# Changes to a minibinder against a Methylophaga head-tail joining protein

The target was the head-tail joining protein of Methylophaga sp., or possibly one domain of it.

Target sequence: MAIDSSLIDALNTTCVETLGDDEVRINGDLVDAFFHDAYNELGLGVGMESSSPYLELLSSVANSVTSSTAISVSGVNYKAVMPLEPDGTGMTIIRLEEL

Starting binder: QDFEKIEKVLNRILEELKKAARRFAKRGRTRKKVSERLKRFYDILDNMEDVVDDEILQEFVKQIKELLEELARIAEKEEEEEEQ

This is the structural model for those sequences.
């Protein structure tokens, strides 16, 4: 028995579509993504103590993002801090700098 | 099977589900039609459970399915109350 890449892709896609944060926009278009504001994420997984906020989203969505891409979360504008950080599972972390 | 990759995926899912549960409990805010999406999510995990041959990974899948069921039930109740 084996787990293939299509099942992993389905899991990632369903997870971010179902549980993703509202109001994440890339070039004005709503996208499914997790937004992690390091100052407000207490308790779990805050090992960074939150040096900067970041997005977590499908690599297929993230792959065209550059430092000049327009990114907003709940009306706050950001730029991507390059390089993009794929995690090896089909998801990518984009670190953000508030504009 | 790529245990490390699958473990990462499952752990991320579990962590995001725990965050969603806190949002449900704290704000009562749910995305529209989330109960339907949670049921689809459960079906995908059910398929994964059939093909996973590692006991640690199977325990991850079981925990995720249990939390998904609970969240789906909560989401259905909120949808029913909203229709009153």
């Amino acid at each position: 028995m084996a787990i293939d890449s299509s099942l992993i892709d389905a899991l990632n896609t369903t997870c971010v579509e179902t549980l993703g944060d509202d109001e994440v926009r890339i070039n004005g278009d709503l996208v499914d993504a997790f937004f992690h504001d390091a100052y407000n994420e207490l308790g779990l997984g805050v090992g960074m103590e939150s040096s900067s906020p970041y997005l977590e989203l499908l690599s297929s969505v993230a792959n065209s993002v550059t430092s000049s891409t327009a990114i907003s979360v709940s009306g706050v504008n950001y730029k991507a801090v390059m390089p993009l950080e794929p995690d090896g599972t089909g998801m990518t972390i984009i670190r953000l700098e508030e504009l | 099977q790529d245990f490390e990759k699958i473990e990462k995926v499952l752990n991320r899912i579990l962590e995001e589900l725990k965050k969603a549960a806190r949002r449900f409990a704290k704000r009562g805010r749910t995305r529209k039609k989330v109960s339907e999406r949670l049921k689809r999510f459960y079906d995908i995990l059910d398929n994964m459970e059939d093909v996973v041959d590692d006991e640690i990974l199977q325990e991850f899948v079981k925990q995720i399915k249990e939390l998904l069921e609970e969240l789906a039930r909560i989401a259905e109740k909120e949808e029913e109350e909203e229709e009153q």

All structures here were computed, and effects on binding were inferred from those models rather than measured.

## K5R and V9T

In the binder's first helix, K5 rested against target T89, and V9 against target L11 and T89. Changing them to arginine and threonine lowered predicted affinity, so the starting design remained the baseline. R5 hydrogen-bonded to the backbone of target G88, while T9 lost L11 and only grazed its neighbors. A polar hydroxyl may suit this hydrophobic spot poorly, though the two changes were not separated.

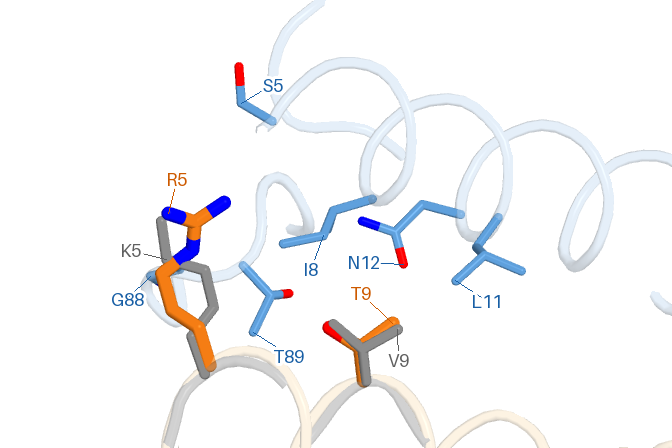
V9T and K5R near target I8, L11, G88 and T89, with old side chains gray, new ones orange and target residues blue. Throughout, dashed lines are the polar contacts of just the one model drawn; the discussion ignores those that don't recur across predictions.

## V9Y

This mutant put tyrosine in place of V9, the valine lying against target L11 and T89. Predicted affinity decreased sharply, and the complex could not be modelled reliably. The aromatic ring was probably too large for the space.

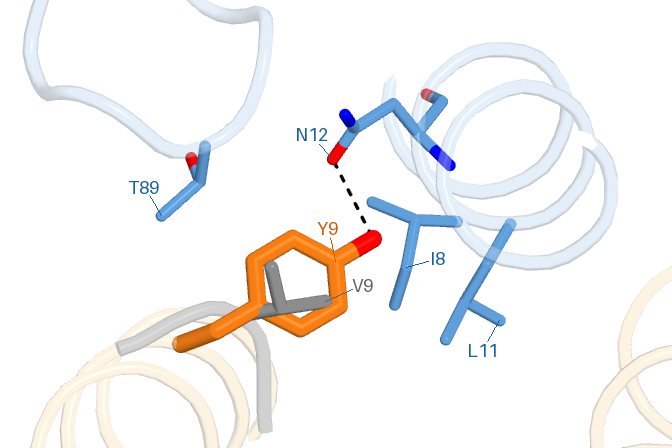
V9Y near target I8, L11, N12 and T89.

## Q1S and R31K

The binder's N-terminal Q1 touched target I3, and its loop residue R31 formed salt bridges with target D22 and D32. With serine and lysine there, predicted affinity was essentially unchanged, and neither was kept. S1 made no lasting contact, while K31 retained D32 and hydrogen-bonded to the backbone of target E17. These peripheral positions seemed tolerant.

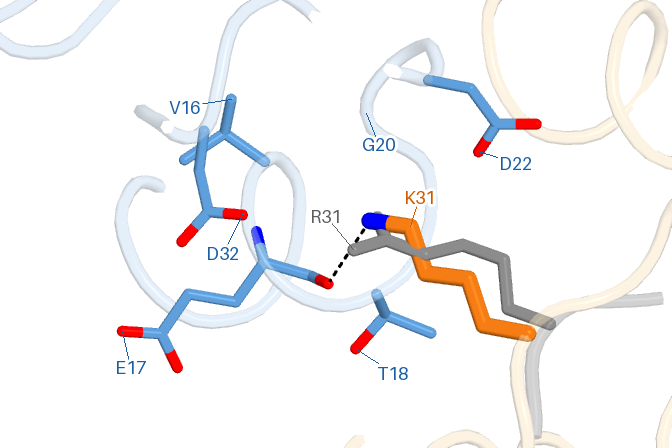
R31K near target E17, D22 and D32.

## K8L and L38M

Binder K8 hydrogen-bonded to the backbone of target D87 and touched T89, while L38, in the second helix, lay against target T18. The mutant had lower predicted affinity. L8 still touched T89 but could not form the hydrogen bond, and M38 only brushed T18. Either loss could have been responsible.

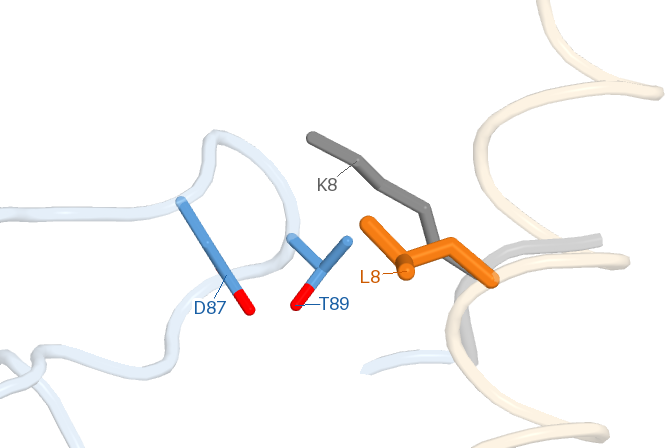
K8L near target D87 and T89.

## R12A and L45R

Binder R12 formed salt bridges with target E56 and D87, hydrogen-bonded to N12 and T89, and touched M91. Binder L45 sat against target L11. Predicted affinity was much lower after both changes, with no trustworthy bound arrangement. Alanine removed a polar network and arginine brought charge to a hydrophobic contact, so either might have sufficed.

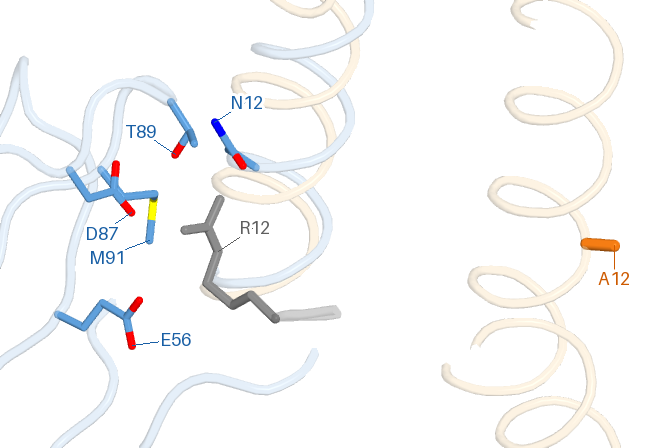
R12A, laid onto the earlier design's pose, near target N12, E56, D87, T89 and M91.

## K19R and F41L

Binder K19, in the first helix, paired with target E41, and F41, in the second, packed against target T14 and C15. Predicted affinity increased, and this mutant became the baseline. R19 formed a salt bridge with target D21, hydrogen-bonded to the F35 backbone and touched H36, which also gained a hydrogen bond from binder E16. L41 kept both of phenylalanine's partners. Arginine's broad charged tip may have helped, but leucine could also have fitted better.

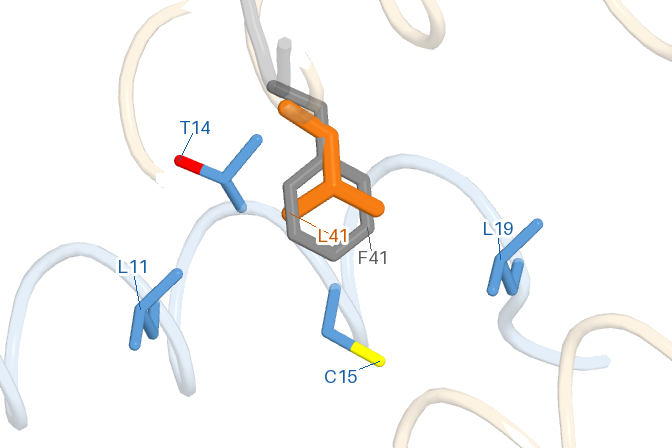
F41L near target L11, T14, C15 and L19.

## V9P and A20V

Both changes fell in the binder's first helix, where V9 contacted target L11 and T89, and A20 grazed target L19. A large decrease in predicted affinity followed, and the binder's placement became uncertain. Proline lacks the backbone NH that a helix needs and was the likelier cause, although V20 was not tested alone.

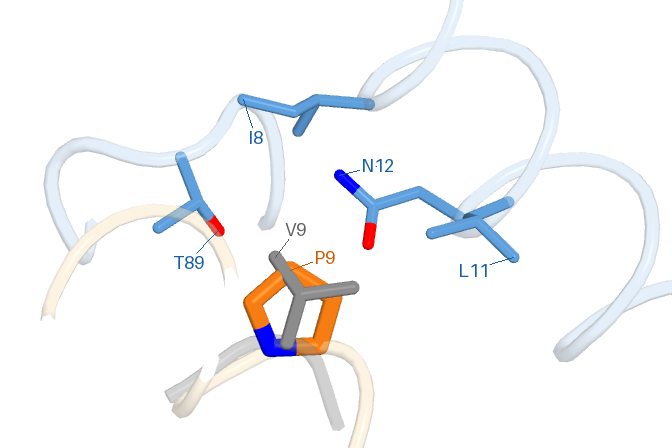
V9P near target I8, L11, N12 and T89.

## E16R

Binder E16 touched target L19 and F34 and hydrogen-bonded to H36, but lay near the like charge of target E56. Reversing its charge left predicted affinity about the same, and the baseline stood. R16 kept those three partners and added a salt bridge to target D21. However, binder R19, R23 and L41 each lost a contact, perhaps cancelling the gain.

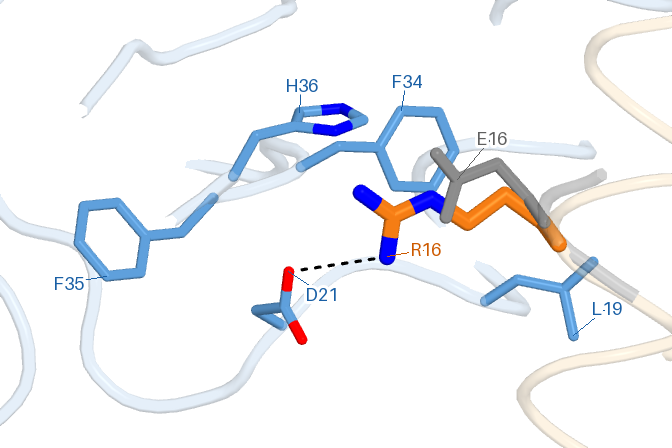
E16R near target L19, D21, F34 and H36.

## M48I

M48, in the binder's second helix, packed against target I3 and L11. Isoleucine gave lower predicted affinity. It kept both partners and reached target L7, while binder E16 lost target L19. These contacts did not clearly explain the decrease, though a rigid, branched side chain may have fitted less well than flexible methionine.

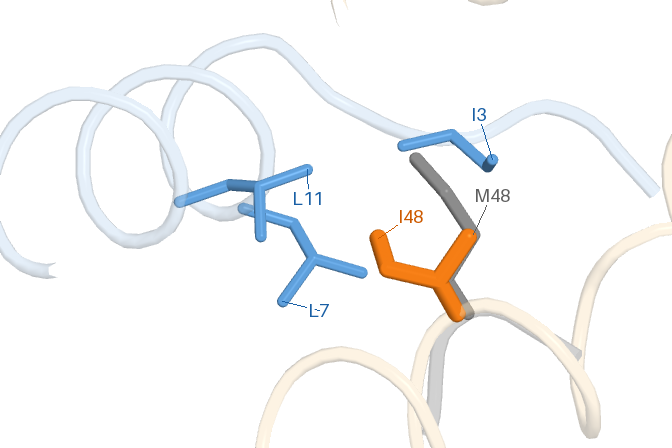
M48I near target I3, L7 and L11.

## K8Q

Glutamine replaced binder K8, which touched target T89 and hydrogen-bonded to the D87 backbone. Predicted affinity decreased. Q8 still touched T89 and hydrogen-bonded to D87, but like the earlier leucine it was neutral, suggesting that positive charge mattered beside this acidic loop.

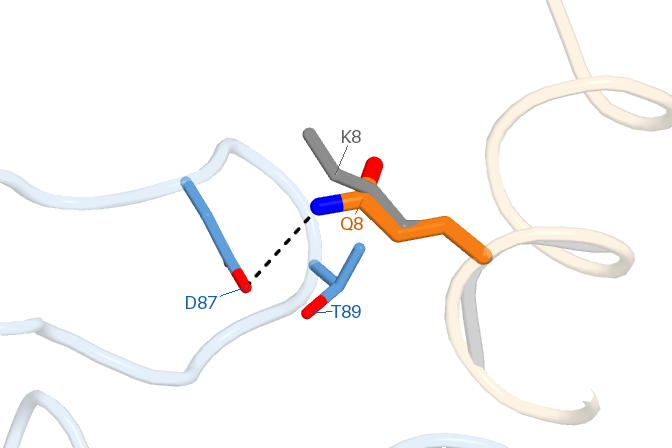
K8Q near target D87 and T89.

## K5I and R19Y

Binder K5 lay against target I8 and T89, while R19 engaged target D21, F35 and H36. Predicted affinity was lower for this pair of changes. I5 made only glancing contacts. Y19 kept F35 and H36 and reached target N40 and E41, but lost the D21 salt bridge. Its new contacts may not have made up for the missing charge or the looser packing at position 5.

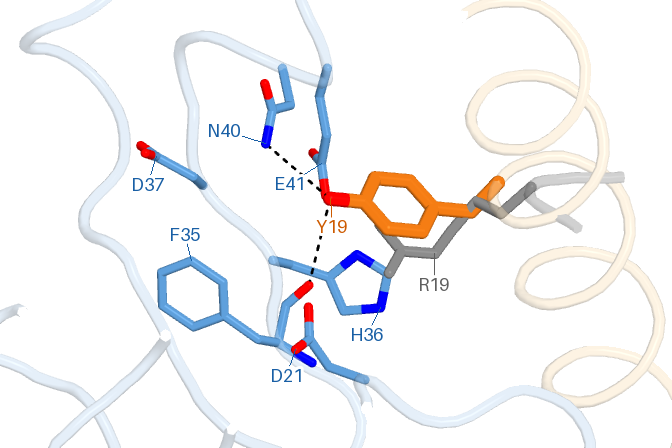
R19Y near target D21, F35, H36, N40 and E41.

## K18E and V51R

Binder K18, in the first helix, had no consistent target contact, and V51, at the end of the second, touched target I3. This mutant showed higher predicted affinity and became the baseline. E18 stayed off the target and R51 still touched I3, so the contacts offered no explanation, and neither change could be credited alone.

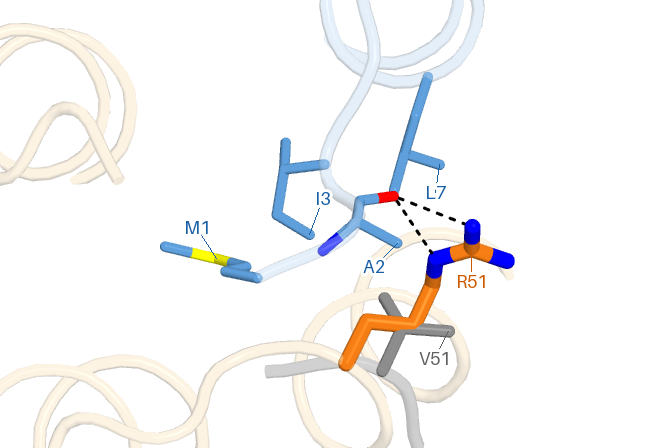
V51R near target M1, A2, I3 and L7.

## E16T and L45Y

Binder E16 contacted target L19, F34 and H36, and L45 packed against target L11. Predicted affinity decreased steeply with threonine and tyrosine in their places. T16 kept only F34. Y45 still met L11, but neighboring binder I44 lost target A10 and T14. The shorter threonine may have lacked reach, and the bulky ring may have displaced the second helix.

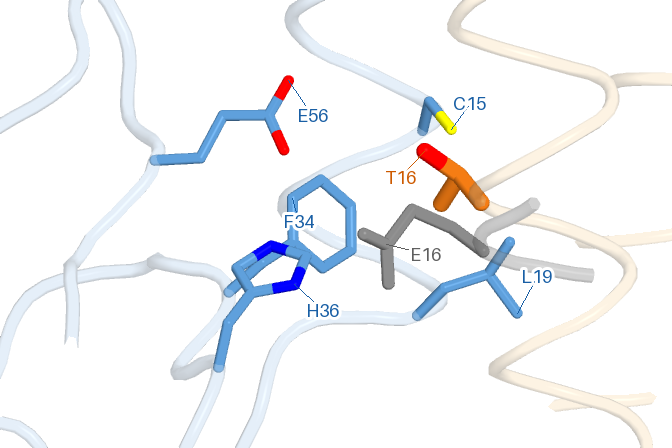
E16T near target L19, F34, H36 and E56.

## K5R and N47I

Binder K5 touched target T89, while N47, in the second helix, skimmed target L7. There was no appreciable change in predicted affinity, and the mutant was set aside. R5 kept T89, and I47 packed against L7 without evident benefit. Arginine's apparent tolerance here pointed toward V9T as the trouble in the first mutant, although the backgrounds differed.

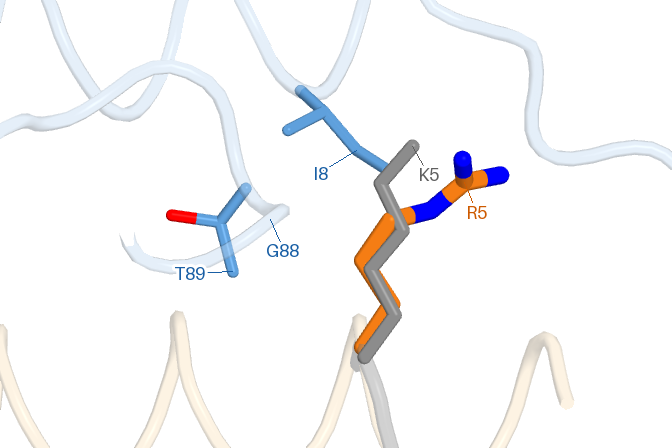
K5R near target I8, G88 and T89.

## R37G

R37, in the binder's second helix, leaned on target T18. Removing its side chain increased predicted affinity, and the change was carried forward. G37 only grazed target T14 and T18, while binder K32 gained a hydrogen bond to the backbone of target E17. Glycine usually destabilizes helices, but here the freed space may have let the adjacent loop settle against the target.

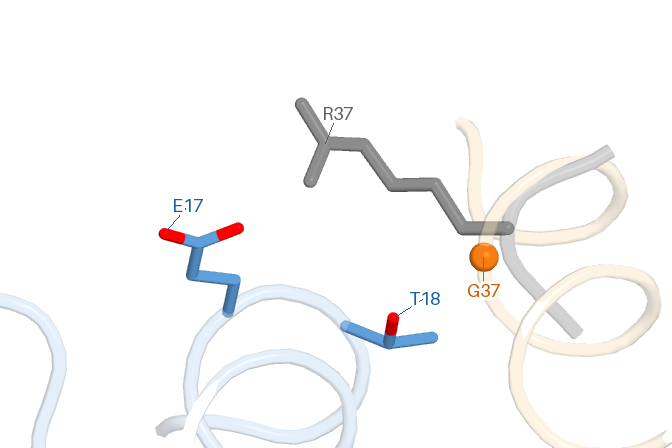
R37G near target E17 and T18.

## E16R and K62A

Binder E16, against target L19, F34 and H36, became arginine, and K62, in the third helix and off the interface, became alanine. Predicted affinity held roughly level, so the baseline was retained. A62 made no steady contact. R16 again reached target D21, while binder R19 lost target F35 and H36, suggesting that the two arginines competed for one patch.

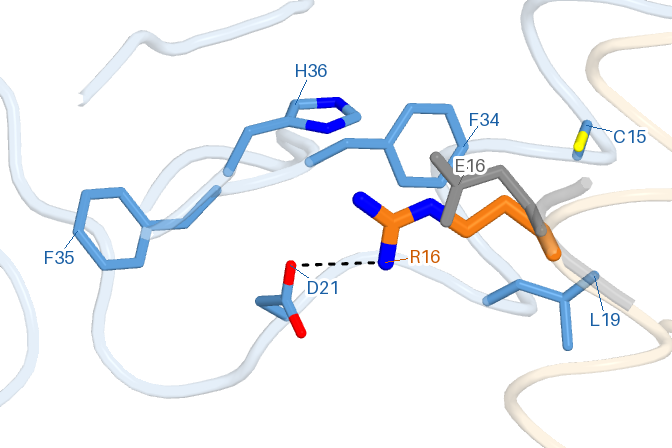
E16R near target L19, D21, F34 and H36.

## I6M

I6, early in the binder's first helix, packed against target I3. With methionine, predicted affinity was lower. M6 reached target L7 and L11 as well, but binder V9 lost target I8, L41 lost target C15, and K32 lost its bond to target E17. The longer side chain may have nudged the binder out of position.

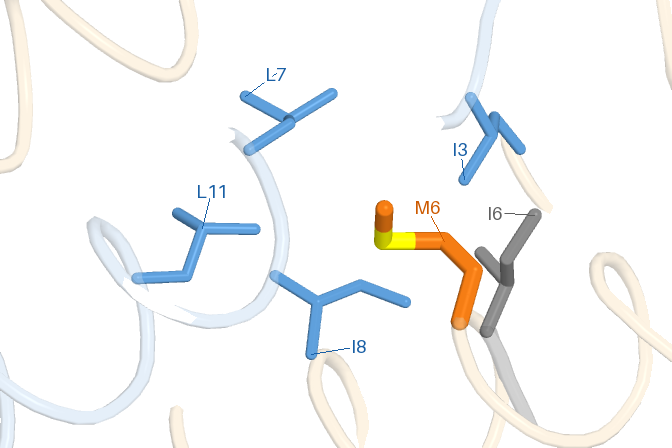
I6M near target I3, L7, I8 and L11.

## E16R and Q58L

This mutant changed binder E16, which contacted target L19, F34 and H36, together with Q58, a third-helix residue with no regular target partner. Predicted affinity scarcely moved, and neither change was adopted. L58 stayed clear of the target. R16 gained target D21 but lacked the H36 hydrogen bond, and binder R19 again lost target F35 and H36, another apparent trade.

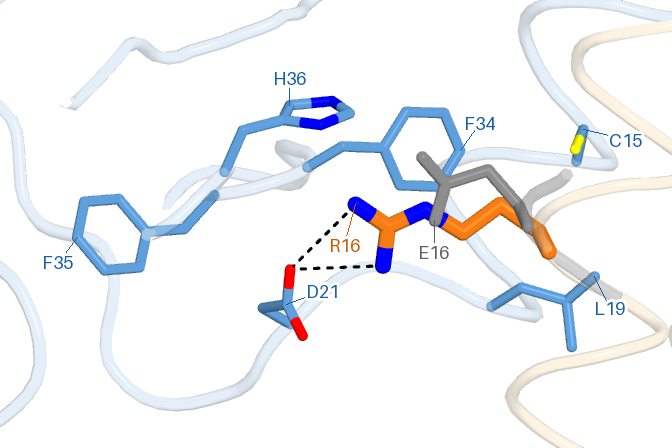
E16R near target L19, D21, F34 and H36.

## What the predictions favor

The best design carried K18E, K19R, R37G, F41L and V51R. Its interface was modelled with confidence, and its predicted affinity was much higher than that of the starting binder.

Final binder: QDFEKIEKVLNRILEELERAARRFAKRGRTRKKVSEGLKRLYDILDNMEDRVDDEILQEFVKQIKELLEELARIAEKEEEEEEQ

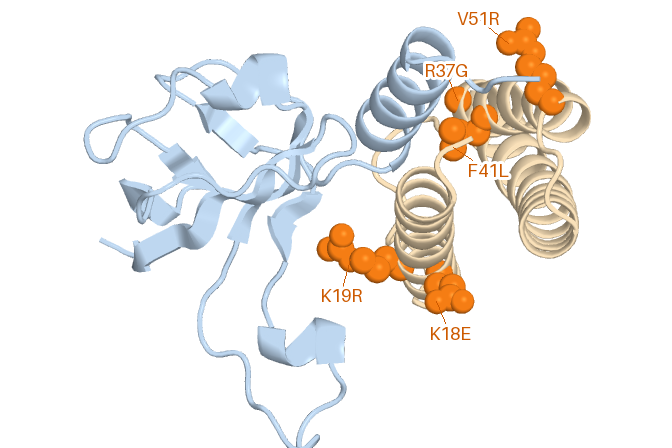
The final complex, with the target pale blue, the binder pale orange and side chains that differ from the start as orange spheres.

The predictions favored closely fitting aliphatic side chains along target I3, L7, L11, T14 and C15, supplied by binder I6, V9, I13, L41, I44, L45 and M48. Shape seemed to matter more than added contacts, since I6M and M48I both reached more target residues yet lowered predicted affinity.

Around this patch, the models favored positive charge: binder K8 beside target D87, R12 between target E56 and D87, and R19 at target D21. Binder position 16 accepted either glutamate or arginine, both long enough to reach target L19 and F34. At position 37, glycine was preferred to arginine beside target T18.

The clearest changes to avoid were tyrosine at binder position 9, methionine at 6, isoleucine at 48 and loss of the charge at 8. Paired changes also argued, less directly, against proline or threonine at 9, bulk or charge at 45, a short side chain at 16, and removing the arginines at 12 and 19.